Designing a minibinder against a core-binding domain

How does a small protein grip a surface that mixes greasy side chains with charged ones? The site on this target, a core-binding (CB) domain-containing protein from Gammaproteobacteria, sets aromatic and aliphatic groups among arginines, threonines and acids. A binder must cover the nonpolar parts while leaving the polar ones a partner or access to water.

The target: MDDIPVPLPSTPTRFMDRFRAFIRARQLAYRTETTYCLWVREFIRFHGKRHPESMGAVEVNQWLSHLANNRNVAVNTQKTALNAVVFMYHQFLGRELGELQFSRVGTHERGISSPLDMAASGPGF

The starting binder, 64 residues long: PPPSAAELERPSSWLSPDDAEEERRRSNFDLALRILASGGARDVNPSNPEDFGAFYHRVAAARQ

This is the structural model for those sequences.
């Protein structure tokens, strides 16, 4: 039931509809589309619904720190969140985020700092 | 492709046109994250986006 893809409008204009269309054009699994969209929606909502093109590495770092410190998100879950947002910026928007750093309360975690860490899981430009 | 200046200045509803559906989606997502953070659903590999998505769908279905 939940494996049936939500239809796209014939002329997608909203950011999330364009993003979903992009993911489907790349023929990624629907469950992967679900995951990437959930994390991207959460990132956008966390920053007061700012358009992703107006945000960058600073906003991503703030959000990842929030996930770790306020939501108690484990490292592996945080990596999925990061991968989703990096996919959106790198592949969909054509932007490199540069160095990423995020912190945890009582522990500093120096996060993934380059697209090379992401490229090992999904090569191609 | 980069957004136009008009897209950057249109703040509302580009996540979803249905506020109730968006809030339900966020609520289910929050529950899924809390389950994982508490050590639940140990058979889920949260670093695998397909596995995470399947888990989210199970949480959403149970909440209906």

All structures, and the effects of all sequence changes, are computed rather than measured. Substitutions are always in the binder, and each trial is compared with the incumbent, the best design so far.

Trial 1. What follows from D30N in helix 3, with A54I and Y56D in helix 4?

Prediction: A large loss, with no reliable bound structure. In the incumbent, D30 forms a salt bridge with target R71, A54 touches target R31, and Y56 lies against target T34 and L38. Putting a charge against that leucine may be costly, but the three effects cannot be separated.

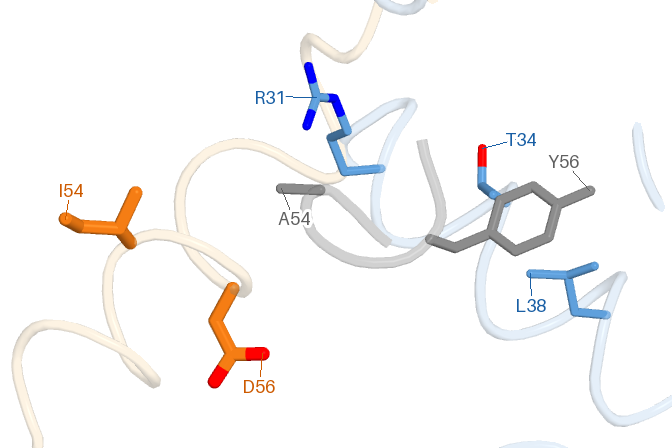
Y56D and A54I, overlaid on the earlier pose near target R31, T34 and L38, with old side chains gray, new ones orange and target residues blue. These views use one predicted model apiece and draw its polar contacts as dashes; some don't hold up in repeat predictions, and the text doesn't count them.

Trial 2. How does the binder fare with L8A, P46E and A61S?

Prediction: It comes out far behind, again without a dependable pose. The incumbent's L8 rests on target H51 and E53, its loop residue P46 meets target T77 and T80, and A61 has no steady partner. Lost packing or a looser loop could be responsible.

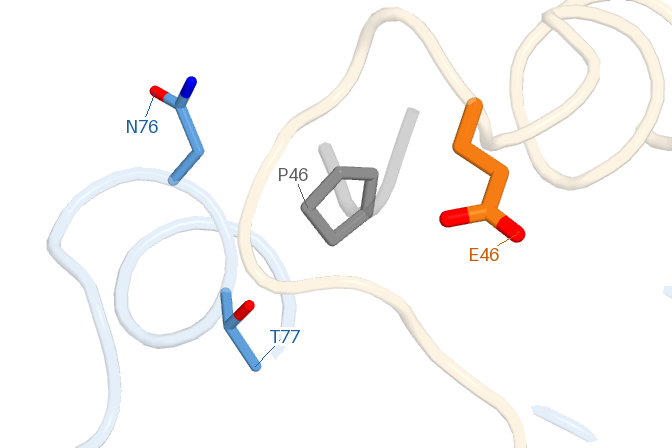
P46E, overlaid on the earlier pose beside target N76 and T77.

Trial 3. What about E7Y, P17I and L33F?

Prediction: Computed binding falls sharply, and the binder's placement becomes uncertain. The substitutions remove the acid paired with target R18, replace a proline lying on target R14, and enlarge the side chain against target W39. Any of these could matter.

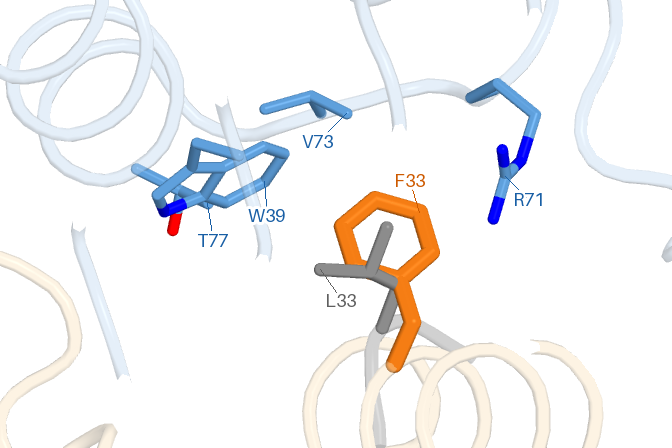
L33F with target W39, R71, V73 and T77.

Trial 4. Where do P1Y, S13D and E22Q take the design?

Prediction: The set is deleterious. None of the new residues holds a steady contact. Position 1 has little to lose, but position 13 gives up a backbone hydrogen bond to target R14, and position 22 its salt bridges to target R41 and R45. The binder's W14 also loses its backbone bond to target M16.

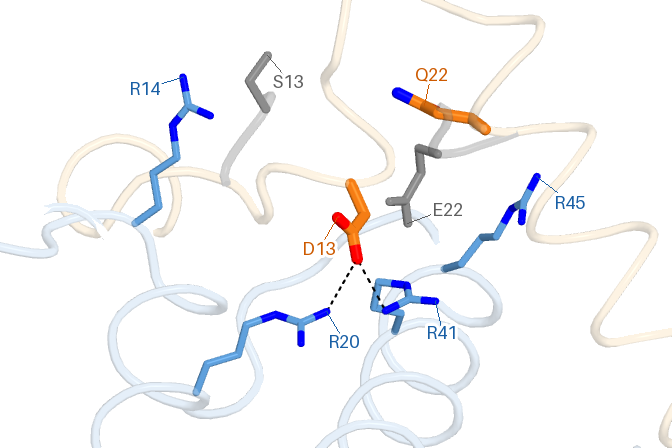
E22Q and S13D with target R14, R20, R41 and R45.

Trial 5. What does L15W, in helix 2, do alone?

Prediction: It boosts binding. Like leucine, the tryptophan sits against target M16, R41, I44 and K49, and its backbone now bonds to target R14. The broad ring probably covers these hydrophobic groups and the carbon stems of the basic residues more fully. L15W joins the incumbent.

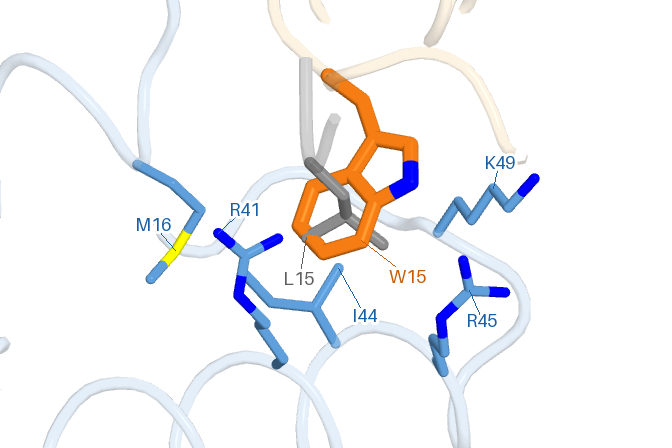
L15W among target M16, R41, I44, R45 and K49.

Trial 6. What happens with W14L, A37Q and P46Y?

Prediction: Computed binding goes down. L14 retains target F15, K49 and H51 but no longer reaches I44, R50 or P52. Q37 adds a hydrogen bond to the backbone of target R71, while Y46 loses proline's packing on target N76 and T77. The new bond apparently cannot repay the lost coverage.

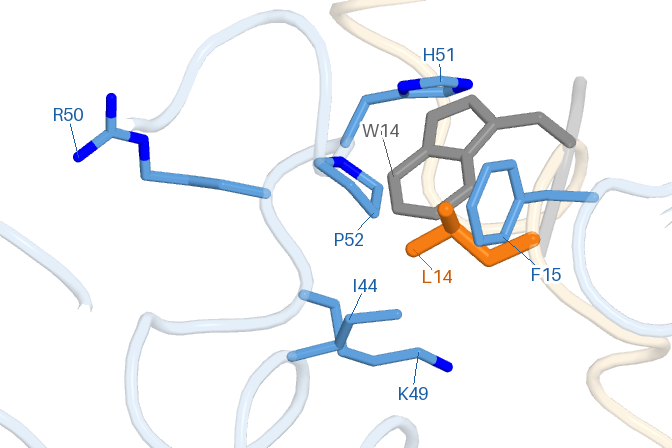
W14L with target F15, I44, K49, R50, H51 and P52.

Trial 7. How do S16E, R25F and F52Q compare?

Prediction: They diminish binding greatly. E16 pairs with target R41 but approaches the like charge of target D17, and F25 keeps target R41 while losing L38. Q52 hydrogen-bonds to target W39 where phenylalanine packed against it, possibly a poor exchange for a nonpolar contact.

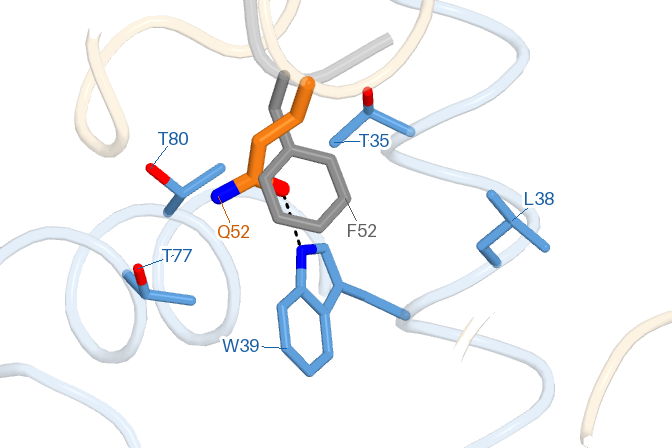
F52Q with target T35, L38, W39, T77 and T80.

Trial 8. What is the effect of L8V, L33T and A37R?

Prediction: Strongly deleterious. The shorter V8 lets go of target H51, and the binder's helix 2 loses contacts with target R14 and K49. T33 still touches target W39, though it offers less nonpolar surface than leucine. R37 settles against target N72.

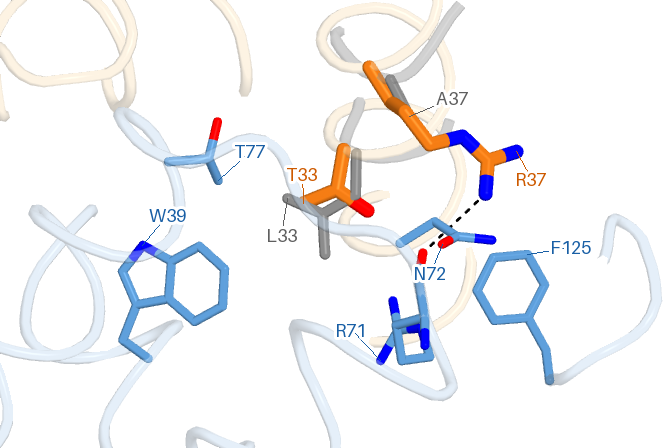
L33T and A37R with target W39, R71, N72, T77 and F125.

Trial 9. Now consider E22D, F29Y and F52L: how do they fare?

Prediction: The loss is large. D22 pairs with target R45 and K49 instead of R41 and R45, and the binder's S47 loses target N76 and T80. Y29 and L52 keep their predecessors' partners, including target W39, so the contacts only partly explain so steep a drop.

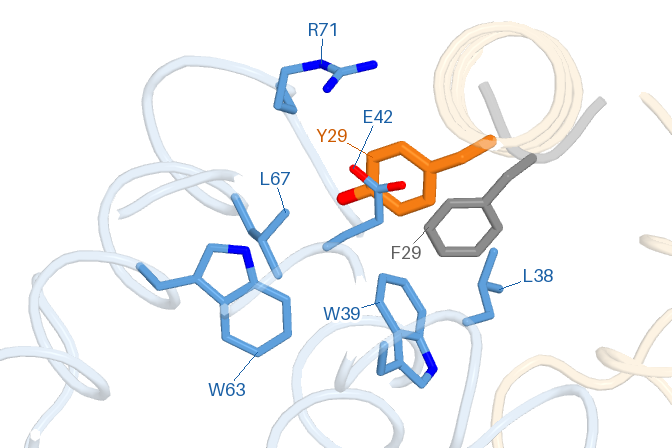
F29Y with target L38, W39, E42, W63, L67 and R71.

Trial 10. What comes of R25I, R26H and F29M, all in helix 3?

Prediction: The variant comes out ahead. The old arginines sit near target R41 and R45, positive against positive. I25 and H26 pack on those same residues, and H26 hydrogen-bonds to target E42. M29 preserves the contacts with target L38, W39 and E42, while the binder's E23 takes over from E22 in pairing with target R45. Relief of repulsion is a plausible explanation, though no substitution is isolated. All three are carried forward.

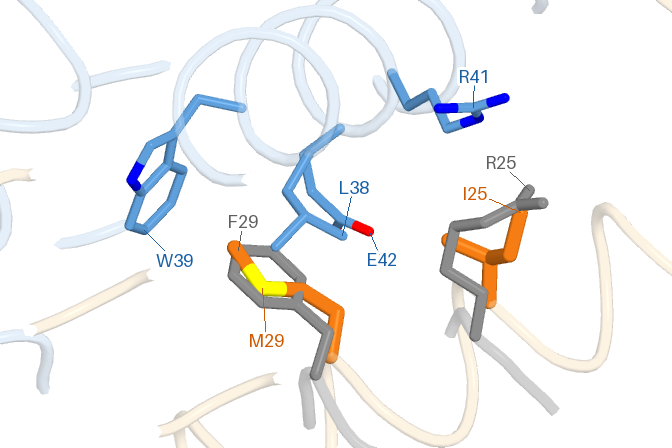
F29M and R25I with target L38, W39, R41 and E42.

Trial 11. What do L8Y, W14V and W15E bring?

Prediction: Computed binding drops steeply. Y8 loses target H51, V14 retains only target K49, and E15 finds no steady partner despite the basic residues nearby. Removing both tryptophans probably leaves the hydrophobic patch around target F15, M16 and I44 uncovered.

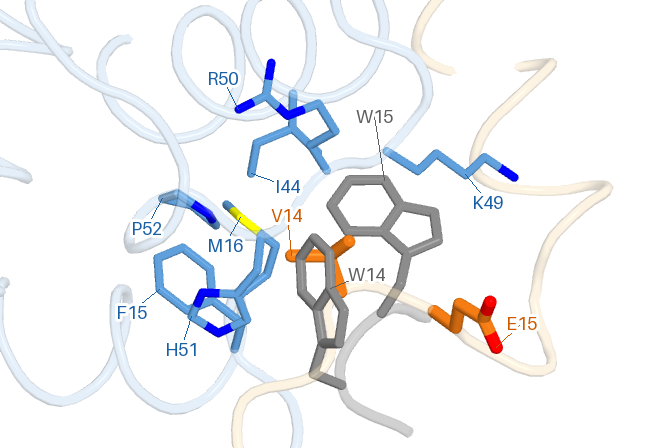
W14V and W15E with target F15, M16, I44, K49, R50, H51 and P52.

Trial 12. How does helix 4 respond to D51E, H57L and A61R?

Prediction: The combination is beneficial. L57 gives up histidine's contact with target Y30 and its hydrogen bond to target T34, but still packs on that threonine, now joined by the binder's Y56. R61 reaches target M1, and position 51 remains without a steady partner. Better nonpolar packing or a more stable helix might account for the gain. All three enter the incumbent.

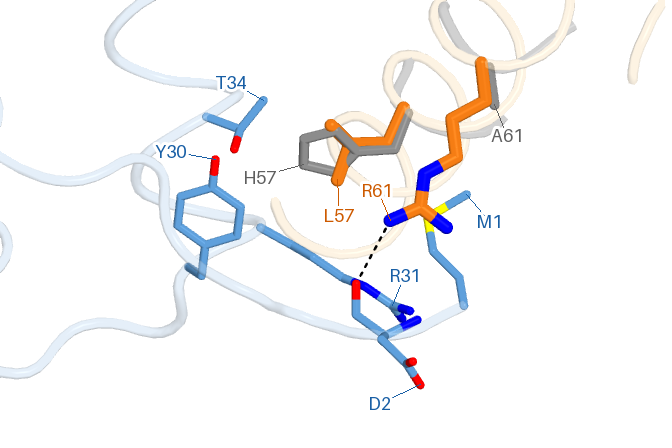
H57L and A61R with target M1, D2, Y30, R31 and T34.

Trial 13. What does R61Y do by itself?

Prediction: It is neutral. Tyrosine loses the touch on target M1, suggesting that this contact contributes little. R61 stays.

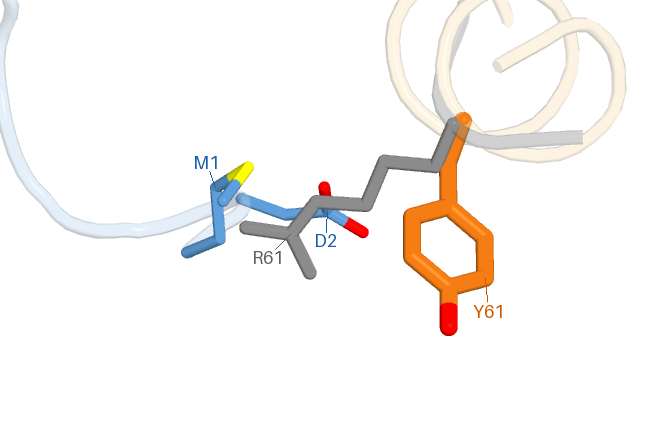
R61Y near target M1 and D2.

Trial 14. And W15L, in the present background?

Prediction: Binding is diminished. Leucine holds target M16 and I44 but loses R41, R45 and K49, along with the backbone bond to M16. With trial 5, this shows the same preference for tryptophan in two backgrounds, probably because it spans more of the patch.

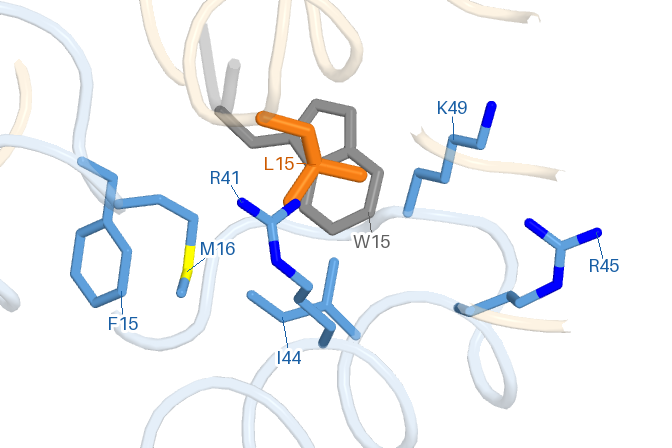
W15L among target F15, M16, R41, I44, R45 and K49.

Trial 15. What happens with D30N alone?

Prediction: Essentially no change. A hydrogen bond to target R71 replaces the salt bridge, so the charge seems dispensable. This points toward A54I or Y56D in trial 1, although the background differs. D30 stays.

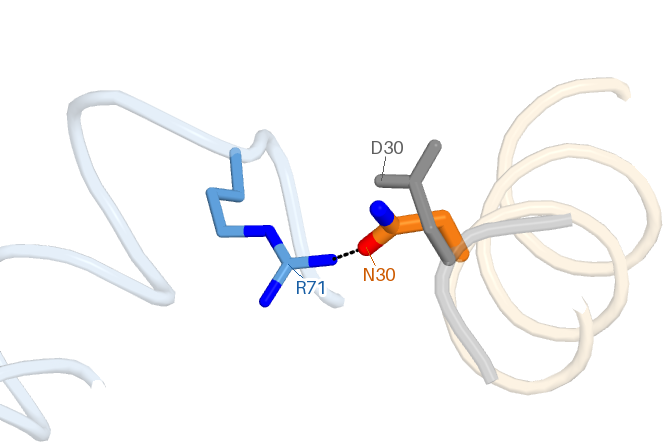
D30N beside target R71.

Trial 16. Where do L8I, E22S and Y56L leave the binder?

Prediction: Behind the incumbent. I8 loses target H51, S22 trades a salt bridge with target R41 for a hydrogen bond, and L56 keeps target L38 but loses T34. Each gives something up, and new contacts elsewhere apparently fail to compensate.

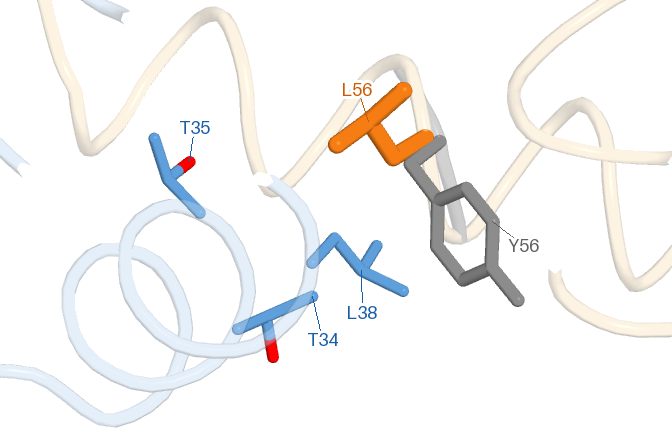
Y56L with target T34, T35 and L38.

Trial 17. What does A37R do on its own?

Prediction: Computed binding holds level. Alanine only grazes target R71 and N72, whereas arginine bonds to the backbone of the first and packs on the second. Added contacts need not help, then, and L8V or L33T becomes the likelier cause in trial 8. A37 stays.

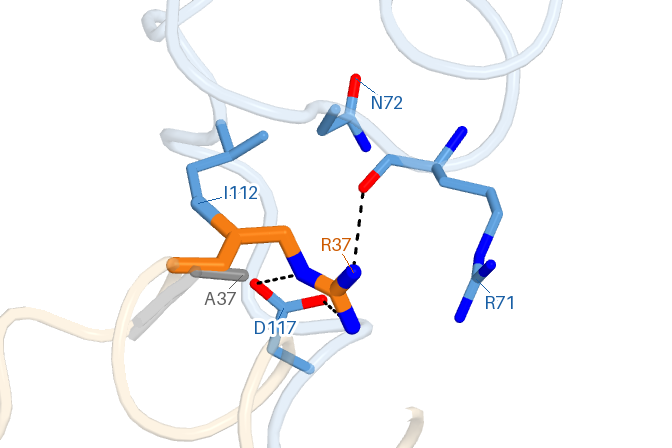
A37R with target R71, N72, I112 and D117, the old binder overlaid on the new pose.

Trial 18. What is the effect of F52R, in helix 4?

Prediction: A large loss. Arginine leaves target T35 and W39 to hydrogen-bond with target T77 and T80, while the binder's P46 and S47 lose contacts in that region. The phenyl ring seems to fill a space that a charged group cannot, which also fits the losses in the variants carrying glutamine or leucine here.

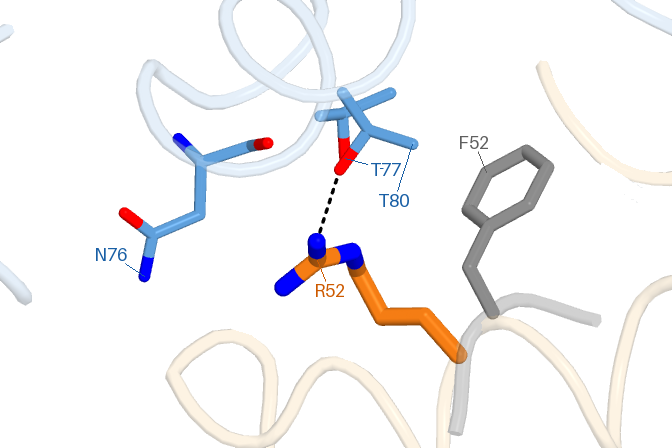
F52R with target N76, T77 and T80, the old binder overlaid on the new pose.

The best design is the one from trial 12, carrying L15W, R25I, R26H, F29M, D51E, H57L and A61R. Its interface is modelled with confidence, and it is predicted to bind far better than the start.

Its sequence: PPPSAAELERPSSWWSPDDAEEERIHSNMDLALRILASGGARDVNPSNPEEFGAFYLRVARARQ

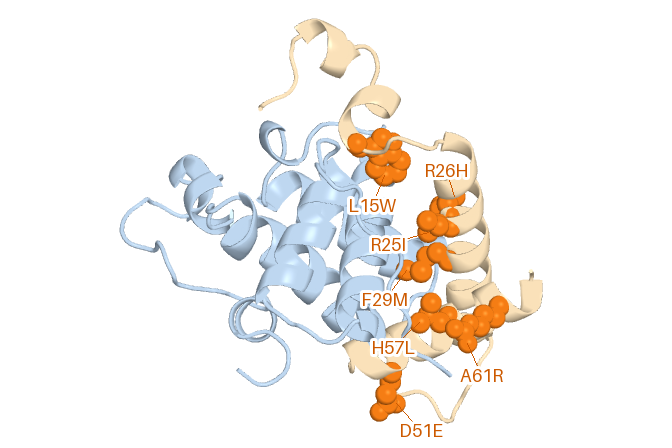
The final complex, with the target pale blue, the binder pale orange and side chains that differ from the start as orange spheres.

What, then, does this target want? The predictions most clearly favor two aromatic anchors: tryptophan at binder position 15, across target M16, I44 and the neighboring basic side chains, and phenylalanine at 52, against target T35 and W39. With evidence only from combined substitutions, they also favor W14 over target F15 and P52, L8 on target H51, P46 on target T77, and nonpolar packing by M29, L33, Y56 and L57 along the target helix running from T34 to E42.

Near target R41 and R45, the favored pattern is an acid at binder position 22 and uncharged side chains at 25 and 26. Binder positions 30, 37 and 61 tolerate the alternatives tested singly. The predictions argue against shrinking the aromatic anchors, crowding the target's arginines with positive charge, or trading nonpolar packing at those anchors for hydrogen bonds.